Design review: a minibinder for a bacterial SpoU-type methyltransferase

A tyrosine on the last helix of the target offers a binder both an aromatic ring and a hydrogen-bonding hydroxyl. Around it lie nonpolar side chains, with charged residues on a neighbouring helix and loop. The target is a bacterial tRNA/rRNA methyltransferase SpoU type domain-containing protein, and the binder has 78 residues. All structures and binding effects here are computed, not measured.

Target sequence: MNGECMYFGIGIEHGKNIENIGILWRTAENFGADFIFTVGARYKKHITDIYDSFQRVPLYNYRDIDDLYAHLPFGCRLVGVENSDGASDIRGYTHLDRAVYLLGAEDHGLTKKAASLCHETVLIPCEKGCFNVSVAASIIMYDRLFKTPAK

Starting binder: QKLSREAVELFFIDMLIAFPDASPEALDDILEFIEKFENDGIDEESLIKYFEEFAKKYGLDPEEQAEALAKAFEESRN

Here is the predicted structure of the unmutated complex.
């Protein structure tokens, strides 16, 4: 395991726009993610058919949220990214040492089941709407990077 | 003319990659800008101006950052 106590993955539930996971895959290593993943993806094309040359961080495809939850890496907690009641504002959020960040679909956010399984939920403040999922993922990873300074 | 959403999103992601030591103030600035884009859109001239102002505020060399971003785009297409 890279960095005995620091480890994280980041991924998208029910992704519809394949460009979003491609963007995430492109940037994941630069932000220090240990893996990226999909949960029940709705993409019309195979991700590796389009982004094979960008394969720097492992990509895992989970059938559904139960599949992801059953295979969380050791010590990892599931952290949902969603503007919901009880979510912590990212600006004051302390990232867990071992975490799996889960973002919702472009058109409907996290499923109710996925949200119910999250151990914690963080929101990115936005007054007039939602951030695009790939931008939200990058903001989460960027925030984690400057709040967790150890290599 | 307004840039495509994808072009602006890729630019912001590349800007974040180029500036990994940003303070909480930089995060607030980035969030404010992205929210304006999500509501109002942006053309190429405005995006370049925003990046230049951001780079100046945080001590980045905008020419070096633009060159690095261009190389990353070229490599990412393969």
């Amino acid at each position: 395991m890279n960095g005995e106590c620091m480890y994280f993955g980041i991924g998208i539930e029910h992704g519809k726009n394949i460009e979003n996971i491609g963007i995430l895959w492109r940037t994941a290593e630069n932000f220090g993610a240990d893996f990226i993943f999909t949960v029940g993806a709705r993409y019309k094309k195979h991700i590796t058919d389009i982004y094979d040359s960008f394969q720097r961080v492992p990509l895992y495809n989970y059938r559904d949220i139960d599949d992801l939850y059953a295979h969380l890496p050791f010590g990892c907690r599931l952290v949902g990214v969603e503007n919901s009641d009880g979510a912590s504002d990212i600006r004051g959020y302390t990232h867990l040492d071992r975490a799996v960040y889960l973002l919702g679909a472009e058109d409907h956010g996290l499923t109710k089941k996925a949200a119910s399984l999250c151990h914690e939920t963080v929101l990115i403040p936005c007054e007039k709407g939602c951030f695009n999922v790939s931008v939200a993922a990058s903001i989460i990873m960027y925030d984690r990077l400057f709040k967790t300074p150890a290599k | 003319q307004k840039l495509s959403r994808e072009a602006v999103e890729l630019f912001f992601i590349d800007m974040l990659i180029a500036f990994p030591d940003a303070s909480p103030e930089a995060l607030d600035d980035i969030l404010e800008f992205i929210e304006k884009f999500e509501n109002d859109g942006i053309d190429e001239e405005s995006l370049i101006k925003y990046f230049e102002e951001f780079a100046k505020k945080y001590g980045l060399d905008p020419e070096e950052q633009a060159e690095a971003l261009a190389k990353a785009f070229e490599e990412s297409r393969n």

The tyrosine is target Y142. The binder meets the site with helices 1 and 2 and the loop between them. Each design changes the running best, initially the starting binder, and every change names a binder residue.

The first design is F19W+F73Y+E75Q. The backbone of binder F19, in helix 1, hydrogen-bonds to target Y142, while F73 and E75 in binder helix 4 have no steady contact. With these changes, predicted affinity falls. The variant cannot be placed reliably, so contacts offer no explanation.

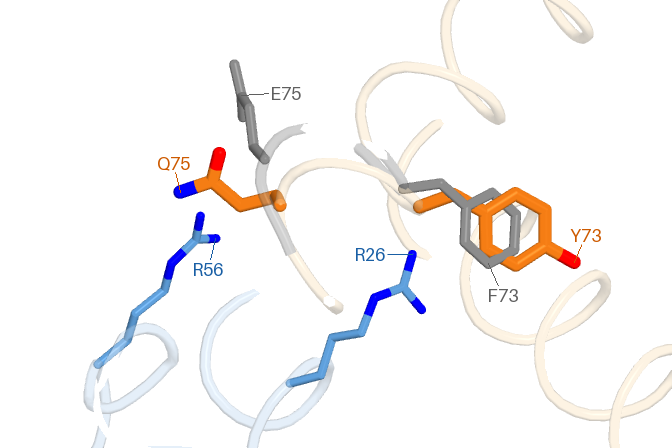
E75Q and F73Y are overlaid on the earlier pose with target R26 and R56, old side chains in gray, new ones in orange and target residues in blue. In every panel, a dashed line is a polar contact in that particular model; the text follows the consensus of the predictions, so the two can differ.

E6R+L27I+L31M alters binder E6, which has no regular partner, and the helix 2 leucines resting on target Y142 and I139. Of the two designs, the running best is the better predicted binder. No dependable pose emerges, and the reshaped nonpolar side chains may fit less well.

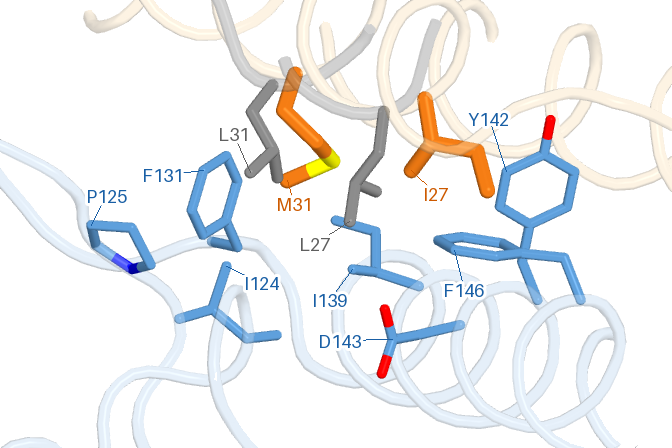
L31M and L27I are overlaid on the earlier pose near target I139 and Y142.

In L27T+E38K, the outgoing helix 2 residues lie against target Y142 and F131 respectively. The variant is predicted to bind worse. Its placement is uncertain, but threonine offers less nonpolar surface, and lysine reverses a charge near target K128. Either could contribute.

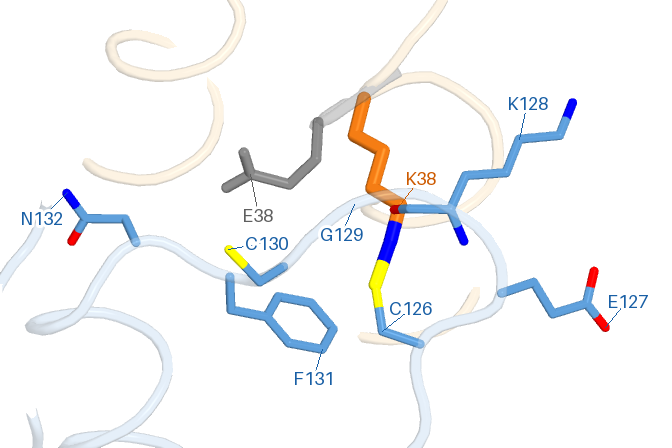
E38K is shown beside target E127, K128 and F131.

E6S+E9N+L16P falls within binder helix 1, where E6 is free, E9 meets target V135, and L16 meets target F31 and Y142. Modelled binding is impaired, and the complex is poorly defined. Proline is a reasonable suspect, since it lacks the backbone hydrogen-bond donor a helix needs.

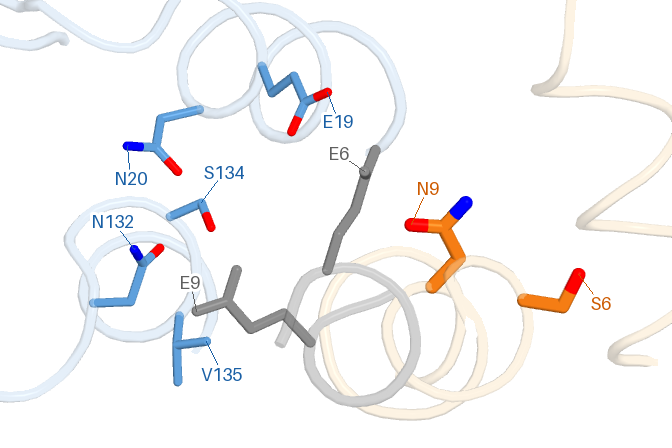
E9N and E6S are overlaid on the earlier pose near target E19, N132 and V135.

P20G+F73M replaces a proline at the end of helix 1 that grazes target Y142, L145 and F146, and a phenylalanine outside the interface. The prediction is a regression from the running best. There is no trustworthy pose, though a flexible glycine or altered packing within the binder could be responsible.

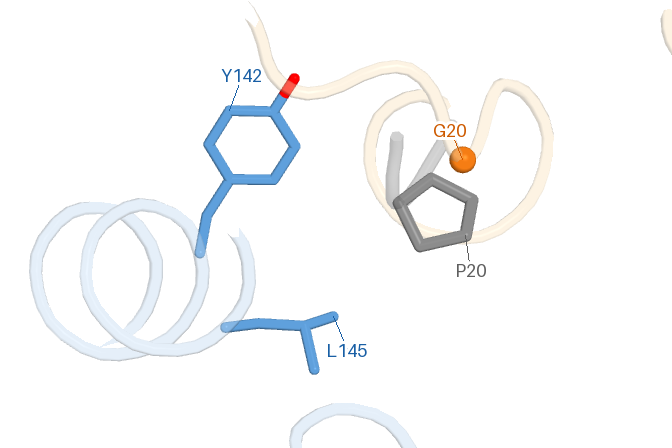
P20G is shown with target Y142 and L145.

In E6K+I30L+E38N, binder E6 and I30 start without steady contacts, while E38 rests on target F131. These changes likely make a far tighter predicted binder, which becomes the running best. Binder K6 brushes target E19, L30 in helix 2 reaches target Y142, and N38 has no lasting contact. Binder F12 gains target V135 and I139, and binder L16 also gains I139. Shedding negative charge near target E19 and E127 may help the binder settle, but no single change can take the credit.

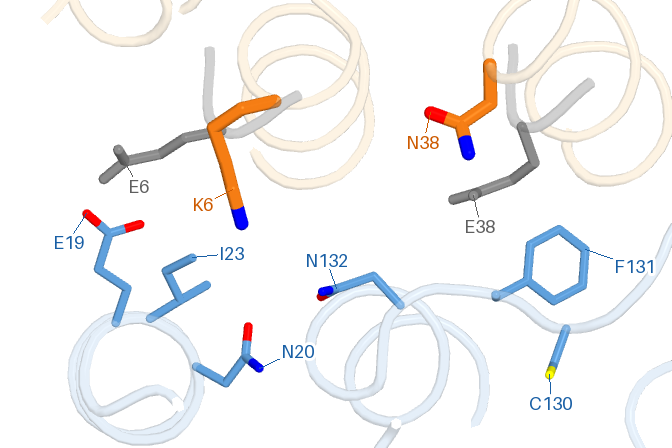
E38N and E6K are shown with target E19, I23 and F131.

E9V+D28R replaces binder E9, lying against target N132 and V135, and binder D28, which skims target R91. With the pair introduced, computed affinity falls sharply, and the binder has no clear placement. Arginine may be repelled by target R91, and valine is a poorer helix former than glutamate.

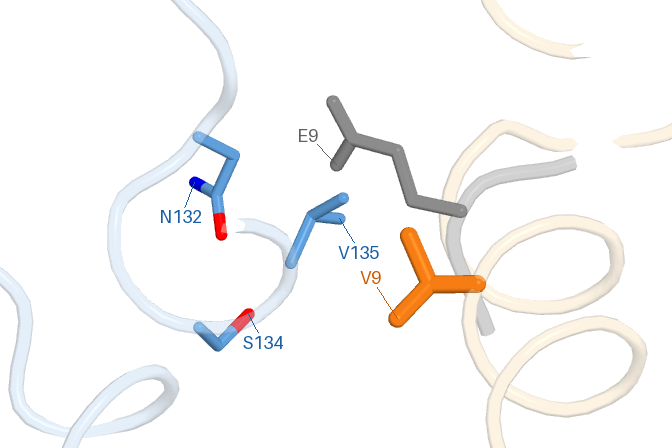
E9V is overlaid on the earlier pose near target N132, S134 and V135.

I17K+A22S changes a helix 1 isoleucine touching target T27, N30 and F31, and a loop alanine touching target Y142 and F146. Neither variant nor running best is the better predicted binder, so the changes are not kept. Binder K17 retains the same partners, probably through its hydrocarbon stem. Binder S22 hydrogen-bonds to target Y142, while binder L16 loses target F31.

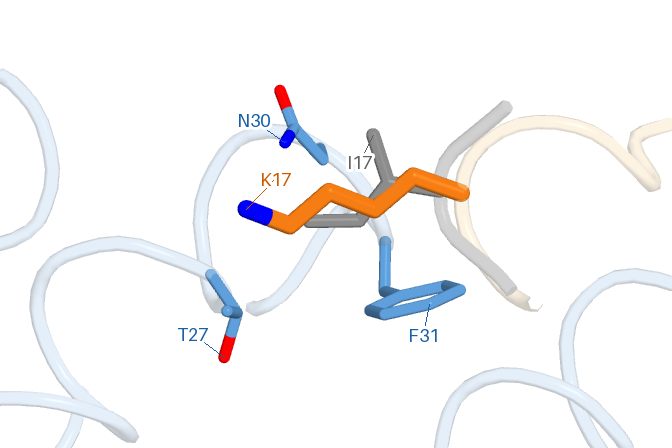
I17K is shown against target T27, N30 and F31.

In F12Y+I13K+N39S, binder F12 starts on target V135 and I139, I13 on target S134, V135 and S138, and N39 just within reach of target K128. The variant is expected to bind far worse. No reliable complex results. Burying a lysine charge against the target helix is a plausible cause, though it is not tested alone.

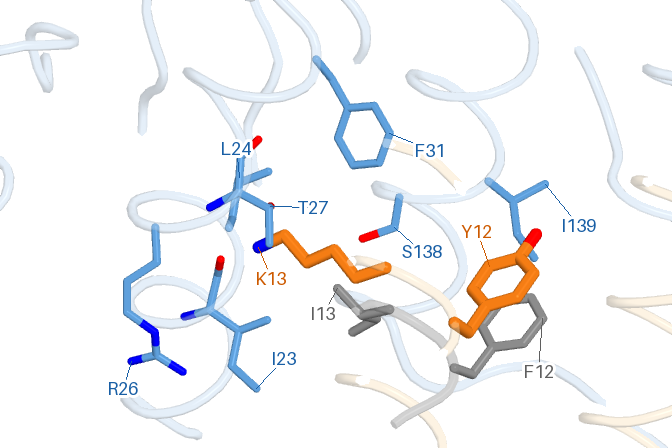
I13K and F12Y are overlaid on the earlier pose near target I23, T27, S138 and I139.

F12N+S23F replaces the same ring on target V135 and I139, along with a loop serine that brushes target F146. Predicted binding is severely impaired, with the pose unresolved. Asparagine probably covers the nonpolar patch poorly, and the new phenylalanine may crowd the loop.

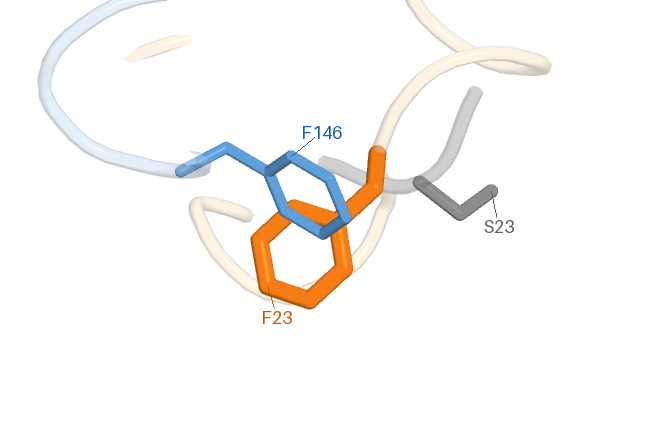
S23F is overlaid on the earlier pose beside target F146.

E9T+L16Y+A22I changes binder E9, on target N132 and V135; L16, among target F31, S138, I139 and Y142; and A22, on target Y142 and F146. The result is a large predicted regression. Contacts cannot be assigned, but tyrosine and isoleucine both add bulk around target Y142, where room may be short.

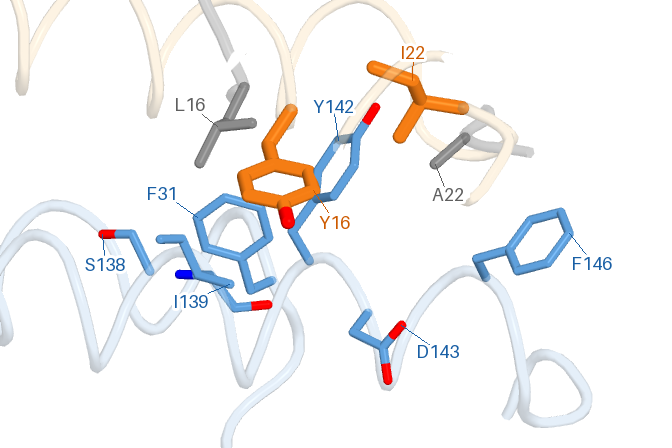
L16Y and A22I are overlaid on the earlier pose near target F31, I139, Y142 and F146.

In P20K+I34A+E35N, binder P20 grazes target Y142 and L145, and I34 rests on target F131. Binder E35 hydrogen-bonds to the backbone of target E127 and K128, close to the negative charge of E127. The changes yield a tighter predicted binder and are carried forward. Binder K20 lies along target N30, F31 and L145, and A34 still meets target F131. Binder N35 hydrogen-bonds to the backbone of target P125 and E127. The amide plausibly keeps hold of this loop without charge repulsion, although the other changes may matter as much.

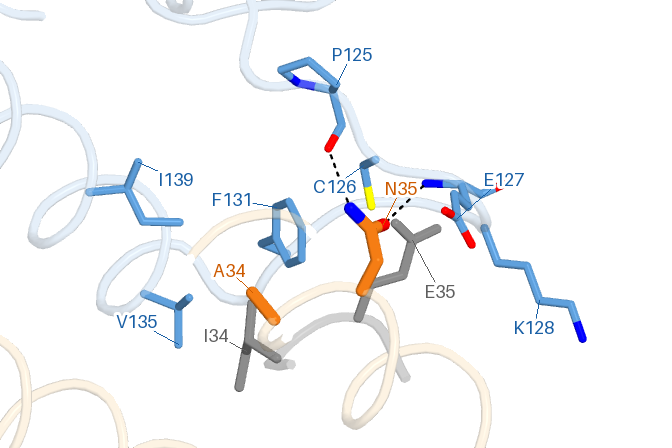
E35N and I34A are shown with target P125, E127 and F131.

I17K+E25N changes binder I17, now resting on target N30, and loop residue E25, on target F146. With both introduced, predicted affinity holds steady and the running best stays. Binder K17 adds target T27 and F31, and the backbone of binder A26 hydrogen-bonds to target Y142. The salt bridge from binder D14 to target R26 is lost, which may offset these gains.

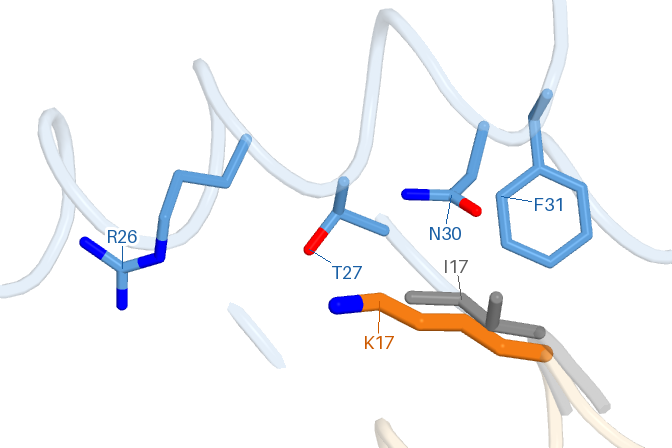
I17K is shown with target R26, T27, N30 and F31.

I17K+A22S+E25N repeats that pair, at target N30 and F146, and also alters binder A22, now without a steady partner. Neither design is predicted to outdo the other, and nothing is kept. Binder S22 only skims target F146, while binder N25 and the A26 backbone hydrogen-bond to target Y142. The bridge to target R26 again disappears, as does the contact of binder L27 with target I90, so gains and losses may cancel.

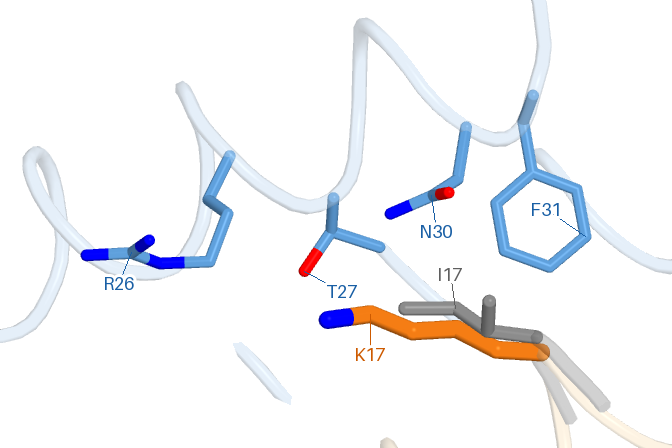
I17K is drawn beside target R26, T27, N30 and F31.

In F12Y+A26L+L31F, binder F12 covers target V135 and I139, A26 brushes target Y142, and L31 sits among target R91, P125 and I139. The variant is expected to bind about the same and is not adopted. Binder Y12 meets target F131 and V135, L26 meets target Y142, and binder F31 adds target I124 and F131, while helix 1 trades some contacts for others. Tyrosine is tolerated at position 12 here, which points toward I13K or N39S in the earlier F12Y design.

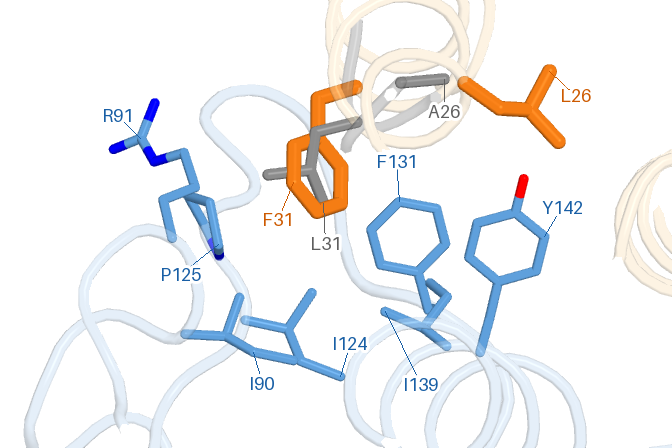
L31F and A26L are shown with target I124, P125, F131, I139 and Y142.

F19M+E25N replaces binder F19, now only grazing target Y142, and binder E25, on target F146. Modelled binding is improved, and this becomes the running best. Binder M19 lightly touches target Y142 and F146, N25 stays on target F146, and the A26 backbone hydrogen-bonds to target Y142. That bond also appears in the E25N designs that merely tie, so methionine or the retained bridge to target R26 may make the difference.

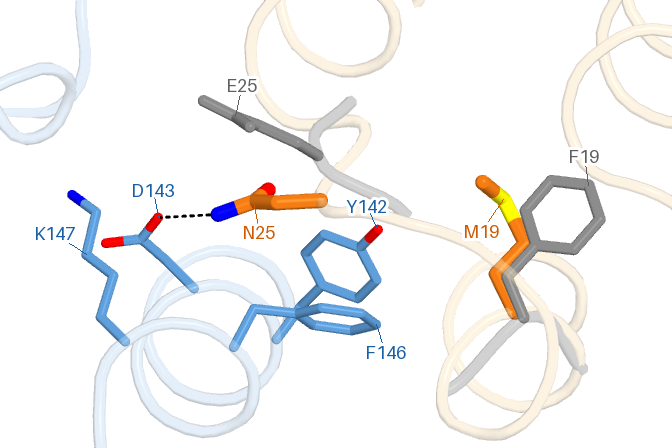
E25N and F19M are shown with target Y142 and F146.

N25D+L30I+F73L changes binder N25 on target F146, L30 on target Y142, and the noncontacting F73. The prediction is essentially no change, and the running best stands. Binder D25 and I30 keep those partners. The A26 backbone bond goes, while binder F37 gains target V135 and binder D40 forms a salt bridge with target K128. Either leucine or isoleucine seems able to serve at position 30.

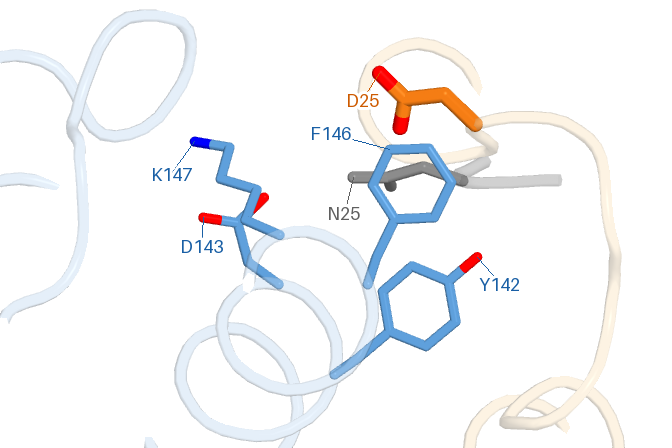
N25D is shown with target Y142, D143, F146 and K147.

In L16R+I17E+A34F, binder L16 starts against target S138, I139 and Y142, I17 against target N30, and A34 against target F131. These changes make a far looser predicted binder, with no credible pose. Arginine in the largely nonpolar seat of position 16 is a likely cause, though the new acid and ring could contribute.

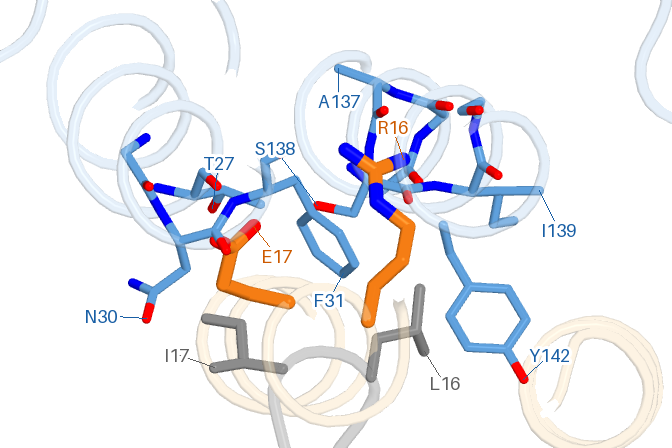
L16R and I17E are overlaid on the earlier pose near target N30, F31, I139 and Y142.

N25E+L31I+L47A alters binder N25 on target F146, L31 on target R91, P125 and I139, and L47 in helix 3, which has no steady target contact. With these introduced, predicted affinity falls steeply. Binder E25 leaves target F146, I31 trades target I139 for I124, and the A26 backbone bond is lost. Earlier running bests carry E25, so the size of the drop may owe more to branching at position 31 or to weaker packing within the binder from L47A.

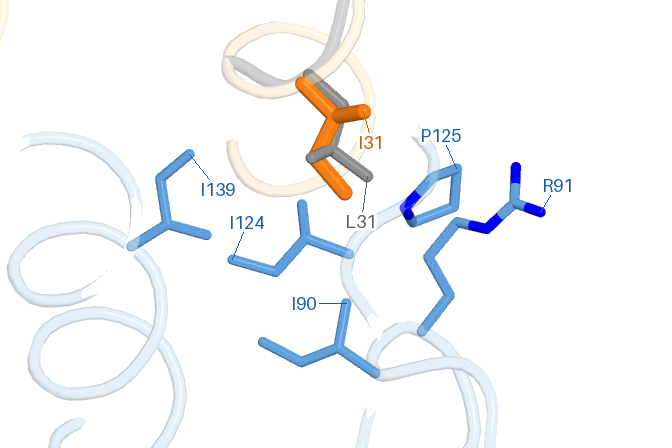
L31I is shown with target R91, I124, P125 and I139.

The best design overall is the one produced by F19M+E25N. It carries E6K+F19M+P20K+E25N+I30L+I34A+E35N+E38N, has a confidently modelled interface, and is predicted to bind far better than the start.

Final binder: QKLSRKAVELFFIDMLIAMKDASPNALDDLLEFANKFNNDGIDEESLIKYFEEFAKKYGLDPEEQAEALAKAFEESRN

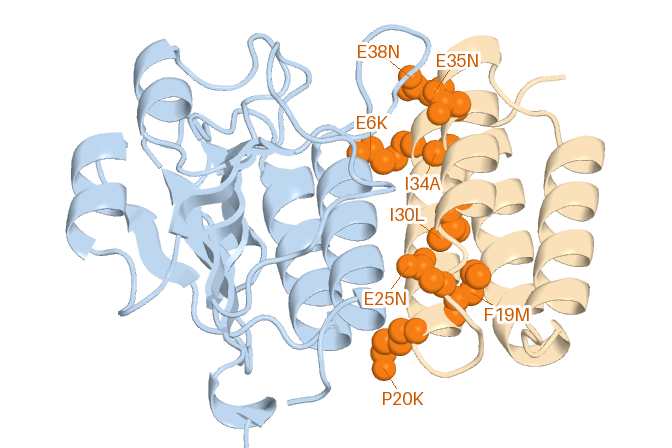
The final complex is shown with the target in pale blue, the binder in pale orange and the side chains that differ from the start as orange spheres.

The predictions favor a nonpolar centre on binder helix 1, laid against target V135, S138, I139 and Y142: an aromatic ring at 12, isoleucine at 13 and leucine at 16. Binder helix 2 extends this surface, with L27 on target I90 and R91, leucine or isoleucine at 30 on target Y142, leucine or phenylalanine at 31 reaching target I139, and as little as alanine at 34 on target F131.

At the rim, they favor complementary charges and neutral amides. Binder K6 and D14 pair with target E19 and R26, and binder K20 lies across target F31 and L145. Binder N35, N38 and N39 hydrogen-bond to the target loop from P125 to K128, while binder M19, N25 and the A26 backbone sit by target Y142 and F146. Because the changes come in groups, the cautions are inferences: avoid charge at binder positions 13 and 16, proline or extra bulk at 16, a small polar residue at 12, and shortening E9 or L47.